The target is a dehydratase from an unclassified actinomycete, and the sequence used may be one domain of the protein.

Target sequence: MNKKIESQGLWFEELTVGLVIQHDIKHTVLESENEDFCLKTHNPQPLHLDPKFAATTVFGQRIVNSLLTLSLAVGVSVRDTTLGTTVANLGFEETTFPNPVFLDDTLSFETEVVDSRASSSRPETGIVTFEHRVFNQMGNLVCRCRRNALMHRRPSTQKPVGGTDV

The site combines a strand spanning G18 to Q22, the loops on either side, and the helical residues E14, R79 and D80. The starting binder is a 70-residue minibinder that lays its fourth strand along the target strand and its helix across target residues E6 to E14.

Starting binder: MELIDIVKIEAAGRNYQVELLRNEDGIYVVNKLESGGGPEKLSQIRYSAKEYDLAVSLFERAIRRVRALN

Computed backbone of the complex, before any changes:
């Protein structure tokens, strides 16, 4: 029997509306990674970095950079959805941060397919809208992100598994 | 929660269980569980899908991935 060609991510045909994936990664946000993210992205906000300043705010302590949380939401999803099967990220729609993330919070992640449609301009592809959701250890929603991805249909010949644009 | 199918797999010195279930709302659930070292099984990944054929495909995919750990 010939080897079955199998991708790490899912093809357009498998990404049907209502599919929900609860990802297996739990991520605890450490002080050093929030500081490093802010440094690398040139964000000096004392709300993220200065405990004395943050103590004076409505939050009462430093909060994690919301773009770090967003990057985790997308990144955690990749191996279960788009790894080796995406053409491109097309952009973001509604993205909200309903509750803060504090240092040492442990995050959990899920992704839902909320829309799926054939691409008229690229018939070998389809457009999938993902909703990424991030929860803290108390079960509170800390990030909700909708994004559109251009996805490959299942090919008769396939790129190597785990081989994405690196 | 109705159990439809279950496969138990020993791989890479660990015990895994892949389940296909159907909930009260008719939604199919695929669980991959690892019972590594503890008395309780911990969910490694969970899929929820409306369509039976997709759920079966995900169930079989999860089994293949666990077996490939050997």
């Amino acid at each position: 029997m010939n080897k079955k060609i199998e991708s790490q991510g899912l093809w357009f045909e498998e990404l049907t509306v209502g599919l929900v994936i609860q990802h297996d990664i739990k991520h605890t946000v450490l002080e050093s990674e929030n500081e490093d993210f802010c440094l690398k992205t040139h964000n000096p906000q004392p709300l993220h970095l200065d405990p004395k300043f943050a103590a004076t705010t409505v939050f009462g302590q430093r909060i994690v950079n919301s773009l770090l949380t967003l990057s985790l939401a997308v990144g955690v999803s990749v191996r279960d959805t788009t790894l080796g099967t995406t053409v491109a990220n097309l952009g973001f729609e509604e993205t909200t941060f309903p509750n803060p993330v504090f240092l040492d919070d442990t995050l959990s992640f899920e992704t839902e397919v909320v829309d799926s449609r054939a691409s008229s301009s690229r018939p070998e592809t389809g457009i999938v809208t993902f909703e990424h959701r991030v929860f803290n250890q108390m079960g509170n929603l800390v990030c909700r992100c909708r994004r559109n991805a251009l996805m490959h249909r299942r090919p008769s010949t396939q790129k190597p598994v785990g081989g994405t644009d690196v | 929660m109705e159990l439809i199918d279950i496969v138990k797999i020993e791989a890479a010195g660990r015990n895994y269980q892949v389940e296909l279930l159907r909930n009260e709302d008719g939604i199919y659930v695929v669980n991959k569980l690892e019972s590594g070292g503890g008395p309780e099984k911990l969910s490694q990944i969970r899929y929820s899908a409306k369509e039976y054929d997709l759920a079966v495909s995900l169930f079989e995919r999860a089994i293949r991935r666990v077996r490939a750990l050997n």

All structures and binding effects here are computed estimates that only experiments could confirm. Each candidate is made from the current lead, initially the starting binder, and compared with it. Substitutions always refer to the binder.

Q44R/R46K/S48D alters the binder's pairing strand. Q44 grazes target H23 and D24, while R46 and S48 form backbone hydrogen bonds with target Q22 and V20. The candidate comes out behind in the prediction. The backbone bonds survive and binder R61 gains a bond to the target R79 backbone, but binder R64 loses its salt bridge to target E6, a possible cause.

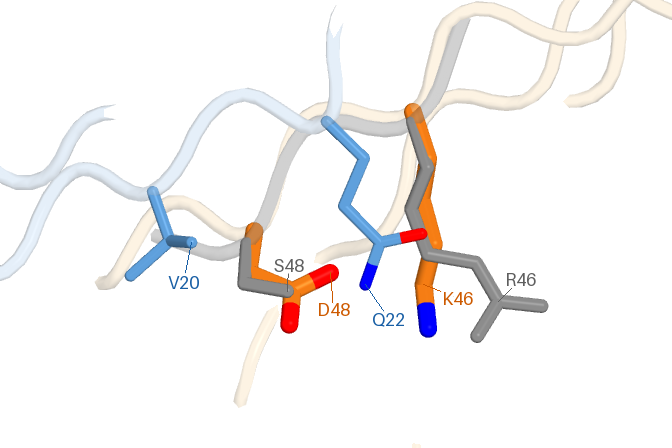
R46K/S48D beside target V20 and Q22, with old side chains gray, new ones orange and target residues blue. These views use one predicted model apiece and draw its polar contacts as dashes; some don't hold up in repeat predictions, and the text doesn't count them.

L58F enlarges a helix residue that rests against target L10. It is predicted to be damaging. The phenylalanine reaches target L19 as well, but the pose shifts, and binder I45 and E51 lose their contacts with target I21 and T16. The ring may be too bulky for the original fit.

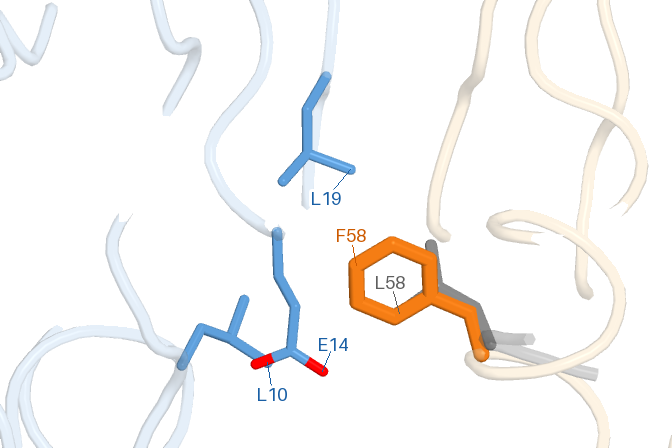
L58F with target L10, E14 and L19.

E51Q/R64K changes a loop residue that hydrogen-bonds to target T16 and a helix residue that pairs with target E6, close to the like charge of target K4. The prediction puts it behind. Q51 keeps the hydrogen bond, but K64 finds no stable partner, suggesting that positive charge alone cannot replace arginine's reach and forked tip.

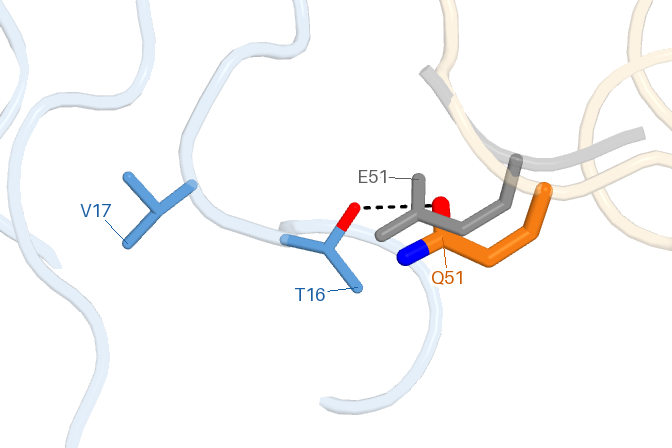
E51Q with target T16 and V17.

In L54N/R65V, the helix gives up a leucine lying against target E14 and an arginine bonded to the backbone of target S7 and Q8. This comes out far behind in the prediction. N54 bonds to target T16 in place of binder E51, V65 touches target E6, and binder I45 leaves target I21. The rearranged contacts apparently make up poorly for the old ones.

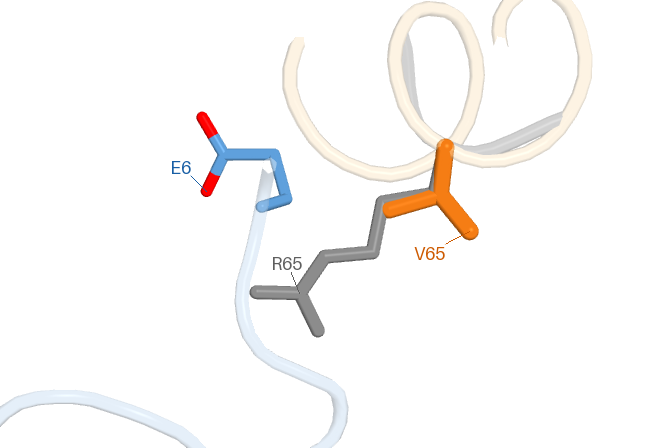
R65V near target E6, with the old binder laid onto the new pose.

N31D adds a negative charge on the binder's third strand, where N31 has no lasting contact with the target. It is predicted to be advantageous and becomes the current lead. D31 makes no lasting contact either, so the contacts do not explain the gain.

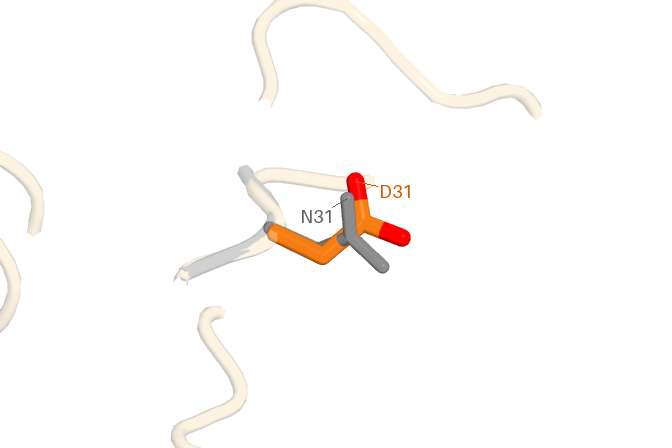
N31D, with no target residue close enough to draw.

R46I/Y47I replaces the strand residues that pair with target Q22 and cover target I21. The predicted damage is large. Both isoleucines only skim the target around L19, and a backbone bond between binder Q44 and target D24 also disappears. Isoleucine generally suits strands, so the likelier problem is that the original side chains helped keep these strands aligned.

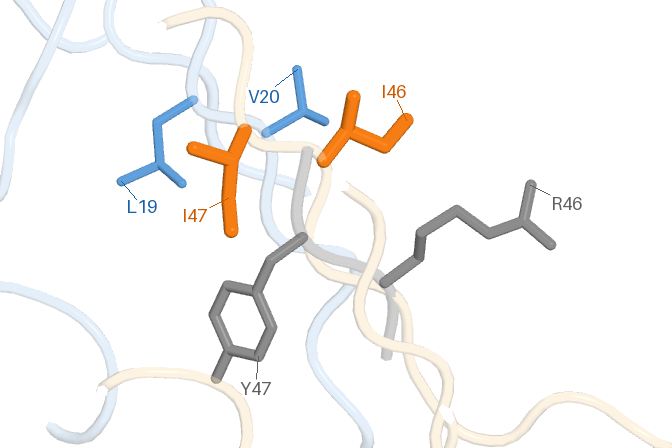
R46I/Y47I near target L19 and V20, with the old binder laid onto the new pose.

R64H/R65Y puts rings in place of the arginine paired with target E6 and its neighbor, which in this lead only brushes target S7 and Q8. It falls behind in the prediction. Neither ring holds a contact, and the lost salt bridge is again a plausible cause.

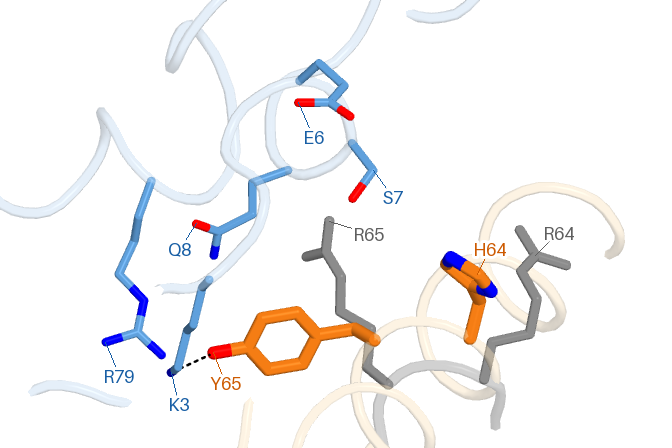
R64H/R65Y with target K3, E6, S7, Q8 and R79.

K50F changes a loop lysine that lies against target G18. It is predicted to be severely damaging. F50 still touches G18, but neighboring binder E51 loses its bond to target T16. A rigid, hydrophobic ring may disturb a loop that accommodates flexible lysine.

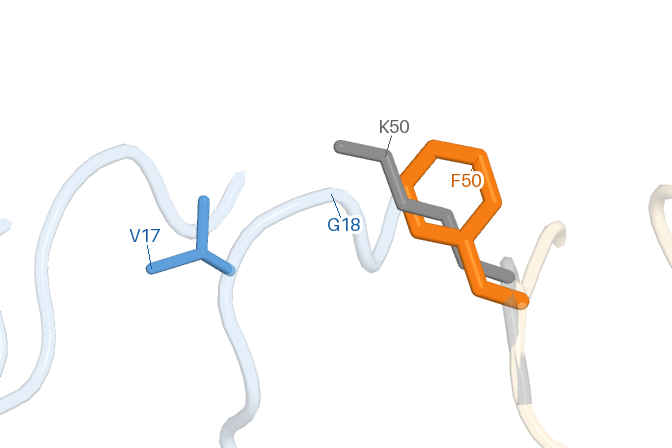
K50F with target V17 and G18.

K32R/I45L combines a third-strand position lacking steady contact with one that sits against target I21 and D80. The pair comes out ahead in the prediction and is carried forward. R32 forms a salt bridge with target D24, and L45 settles against the same residue, although binder Q44 loses its backbone bond there. The new charge pair may drive the gain, but neither substitution is tested alone.

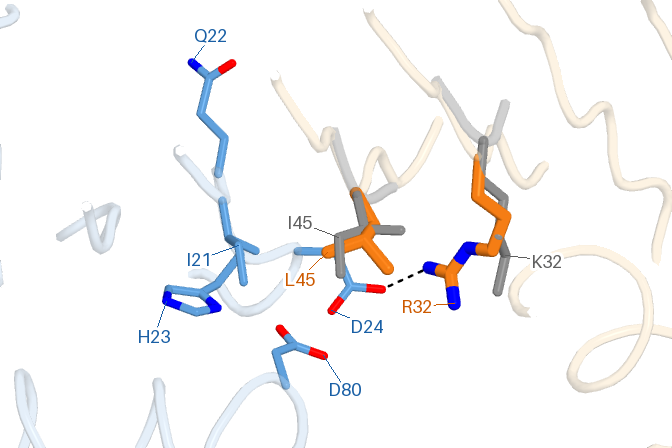
K32R/I45L with target I21, Q22, H23, D24 and D80.

R32Q/L45I/L58S changes both of those partners of target D24, plus a leucine now in light contact with target L10 and L19. It lands far behind in the prediction, with no reliable binding pose. Glutamine cannot form the salt bridge, and serine removes hydrophobic bulk that may support the helix. Isoleucine worked at 45 in earlier leads, so it is unlikely to be the whole cause.

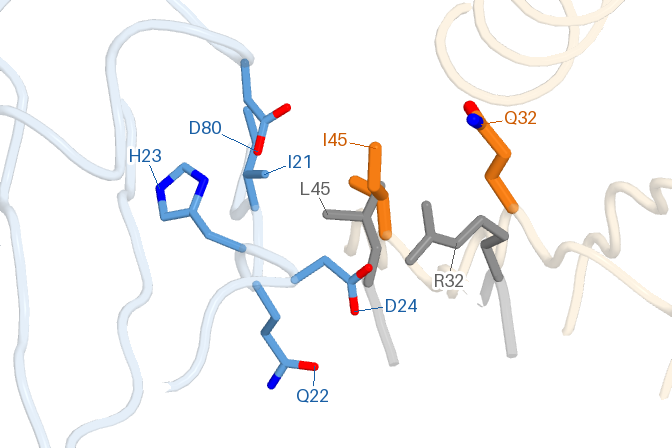
R32Q/L45I with target I21, Q22, H23, D24 and D80.

Q44E/R65L alters a glutamine skirting target Q22 to D24 and an arginine hydrogen-bonded to target Q8. It is predicted to be tolerated, with about the same standing, and the lead stays. L65 lies against Q8 and binder L58 closes onto target L10, so nonpolar contact may offset the lost bonds.

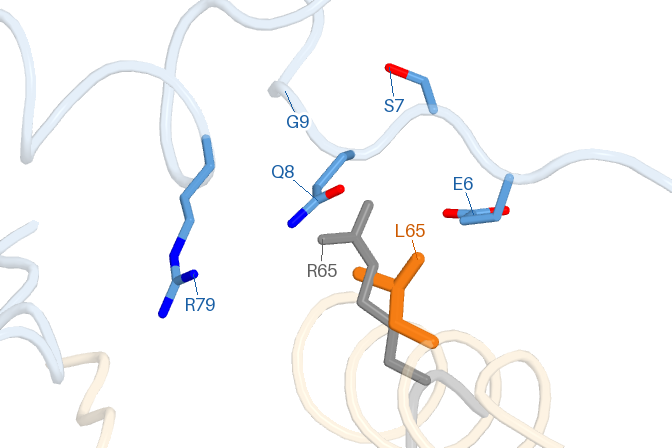
R65L with target E6, S7, Q8, G9 and R79.

G37P/P39G/Q44E moves a proline within a binder loop that has no steady target contact, and again changes the glutamine skirting target Q22 to D24. The prediction places it ahead, making it the current lead. The loop still makes no contact and E44 stays peripheral, but binder L45 now also touches target H23. Since Q44E brought no gain alongside R65L, a better loop shape is a reasonable but unproven explanation.

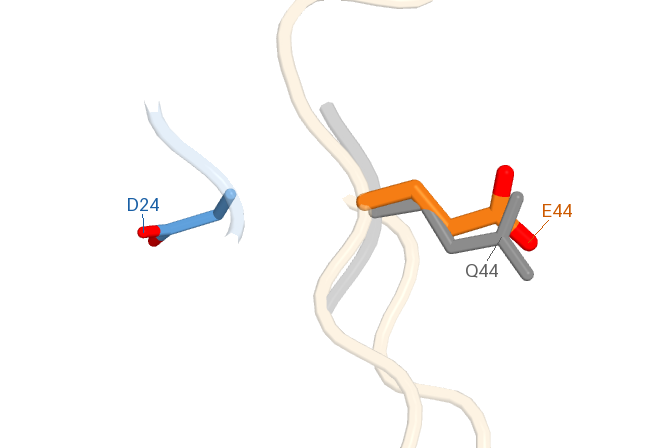
Q44E with target D24.

E44Q/Y47A/R61E restores the peripheral glutamine, trims the tyrosine on target I21, and reverses the charge of R61. That arginine bonds to the backbone of target S7 and Q8, leans on L10 and pairs with E14. The candidate is predicted to be heavily damaging. A47 still touches I21, but E61 merely grazes Q8, and binder R64 loses target E6 while R65 turns to target R79 and D80. Glutamate cannot donate arginine's hydrogen bonds and would repel E14, which probably contributes alongside the smaller side chain at 47.

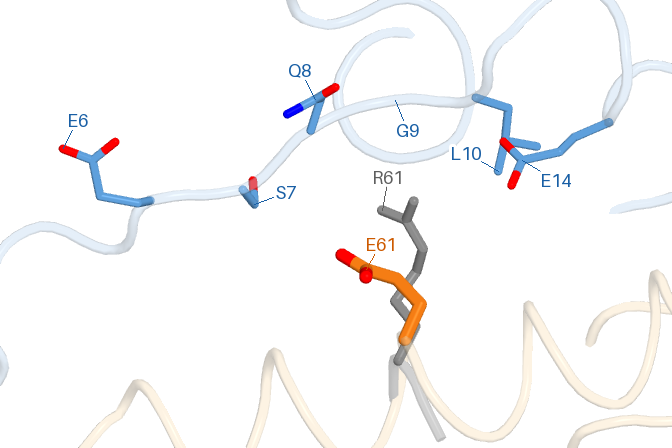
R61E with target E6, S7, Q8, G9, L10 and E14.

L45I/Y47L/E51K changes the residues contacting target H23 and D24, I21, and T16, respectively. It comes out far behind in the prediction, and no dependable pose emerges. Losing both the aromatic ring and a hydrogen-bond acceptor may unsettle the strand and its adjoining loop, though the effects cannot be separated.

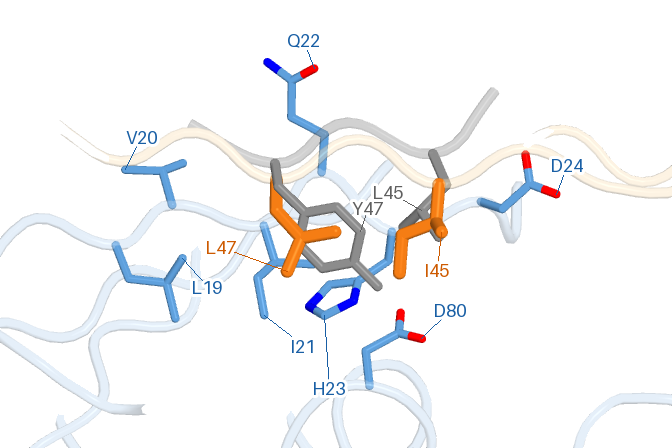
L45I/Y47L with target L19 through D24, and D80.

E44N/L45T shortens the peripheral glutamate and makes the leucine against target H23 and D24 polar. It is predicted to be damaging. T45 hydrogen-bonds to D24, but the leucine's packing is gone and binder R61 loses its bond to the target Q8 backbone. Nonpolar contact seems worth more here than a new hydrogen bond.

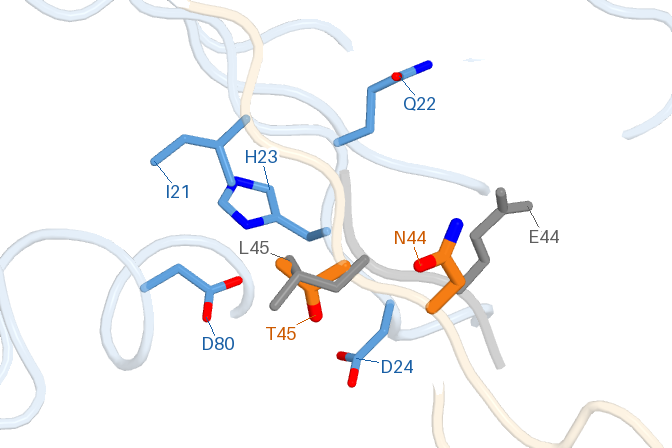
E44N/L45T with target I21, Q22, H23, D24 and D80.

E44D shortens the same glutamate beside target Q22 to D24 while keeping its charge. The prediction is essentially unchanged, and the lead is retained. D44 touches the target just as lightly, so side-chain length appears to matter little.

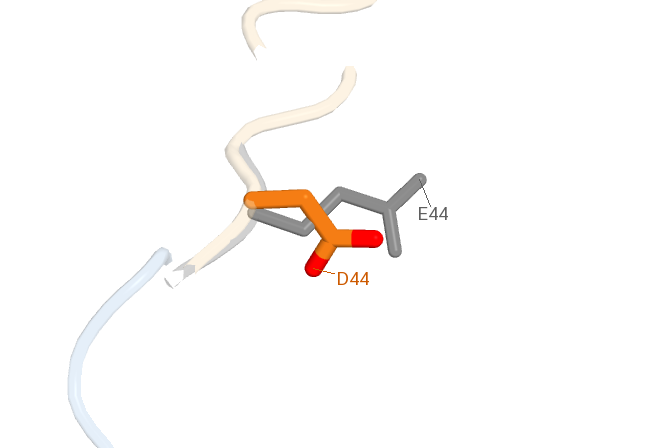
E44D, with no target residue close enough to draw.

E51L/L54R replaces the hydrogen-bond partner of target T16 and the leucine against target E14. It comes out behind in the prediction. L51 has no steady contact, and R54 rests on T16 without forming a salt bridge to E14. Binder Y47 gains contact with target L19, which apparently does not make up for these losses.

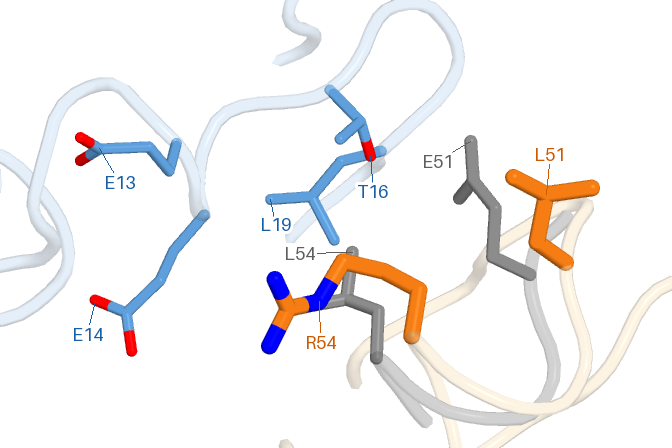
E51L/L54R with target E13, E14, T16 and L19.

The best design overall carries N31D/K32R/G37P/P39G/Q44E/I45L. It comes out far ahead of the starting binder in the prediction, with a confidently modelled interface.

Final binder: MELIDIVKIEAAGRNYQVELLRNEDGIYVVDRLESGPGGEKLSELRYSAKEYDLAVSLFERAIRRVRALN

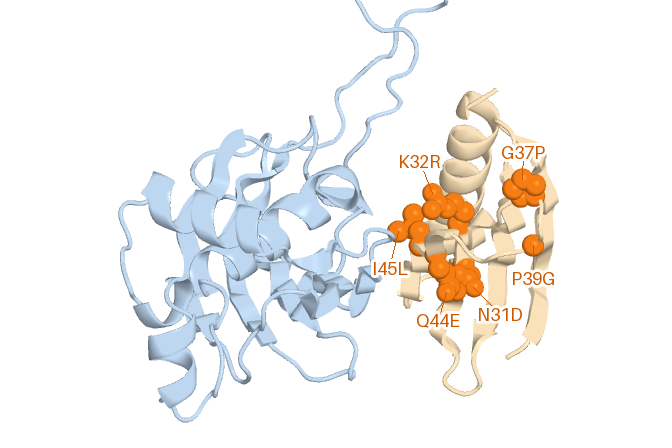
The final complex, with the target pale blue, the binder pale orange, and side chains that differ from the start as orange spheres.

The predictions favor a binder whose strand pairs with target V20 and Q22 through the backbone of S48 and R46, with a large aromatic residue, Y47, over target I21. At one end of that strand, they favor an arginine at 32 to pair with target D24 and a leucine at 45 against target H23 and D24. At the other, they favor keeping K50 and a hydrogen-bond acceptor at 51 for target T16. On the helix, the preferred residues are leucines at 54 and 58, R61 for target E14 and the S7 and Q8 backbone, and R64 for target E6. Binder positions 44 and 65 allow some variation, while D31 and the rearranged loop accompany predicted gains without touching the target.

The predictions argue against phenylalanine at 50 or 58. With less certainty, because these changes come in combinations, they also disfavor a smaller residue at 47, polar residues at 45, 54 or 58, and replacing the arginine at 61 or 64. A new contact seldom compensates when the substitution disrupts established ones.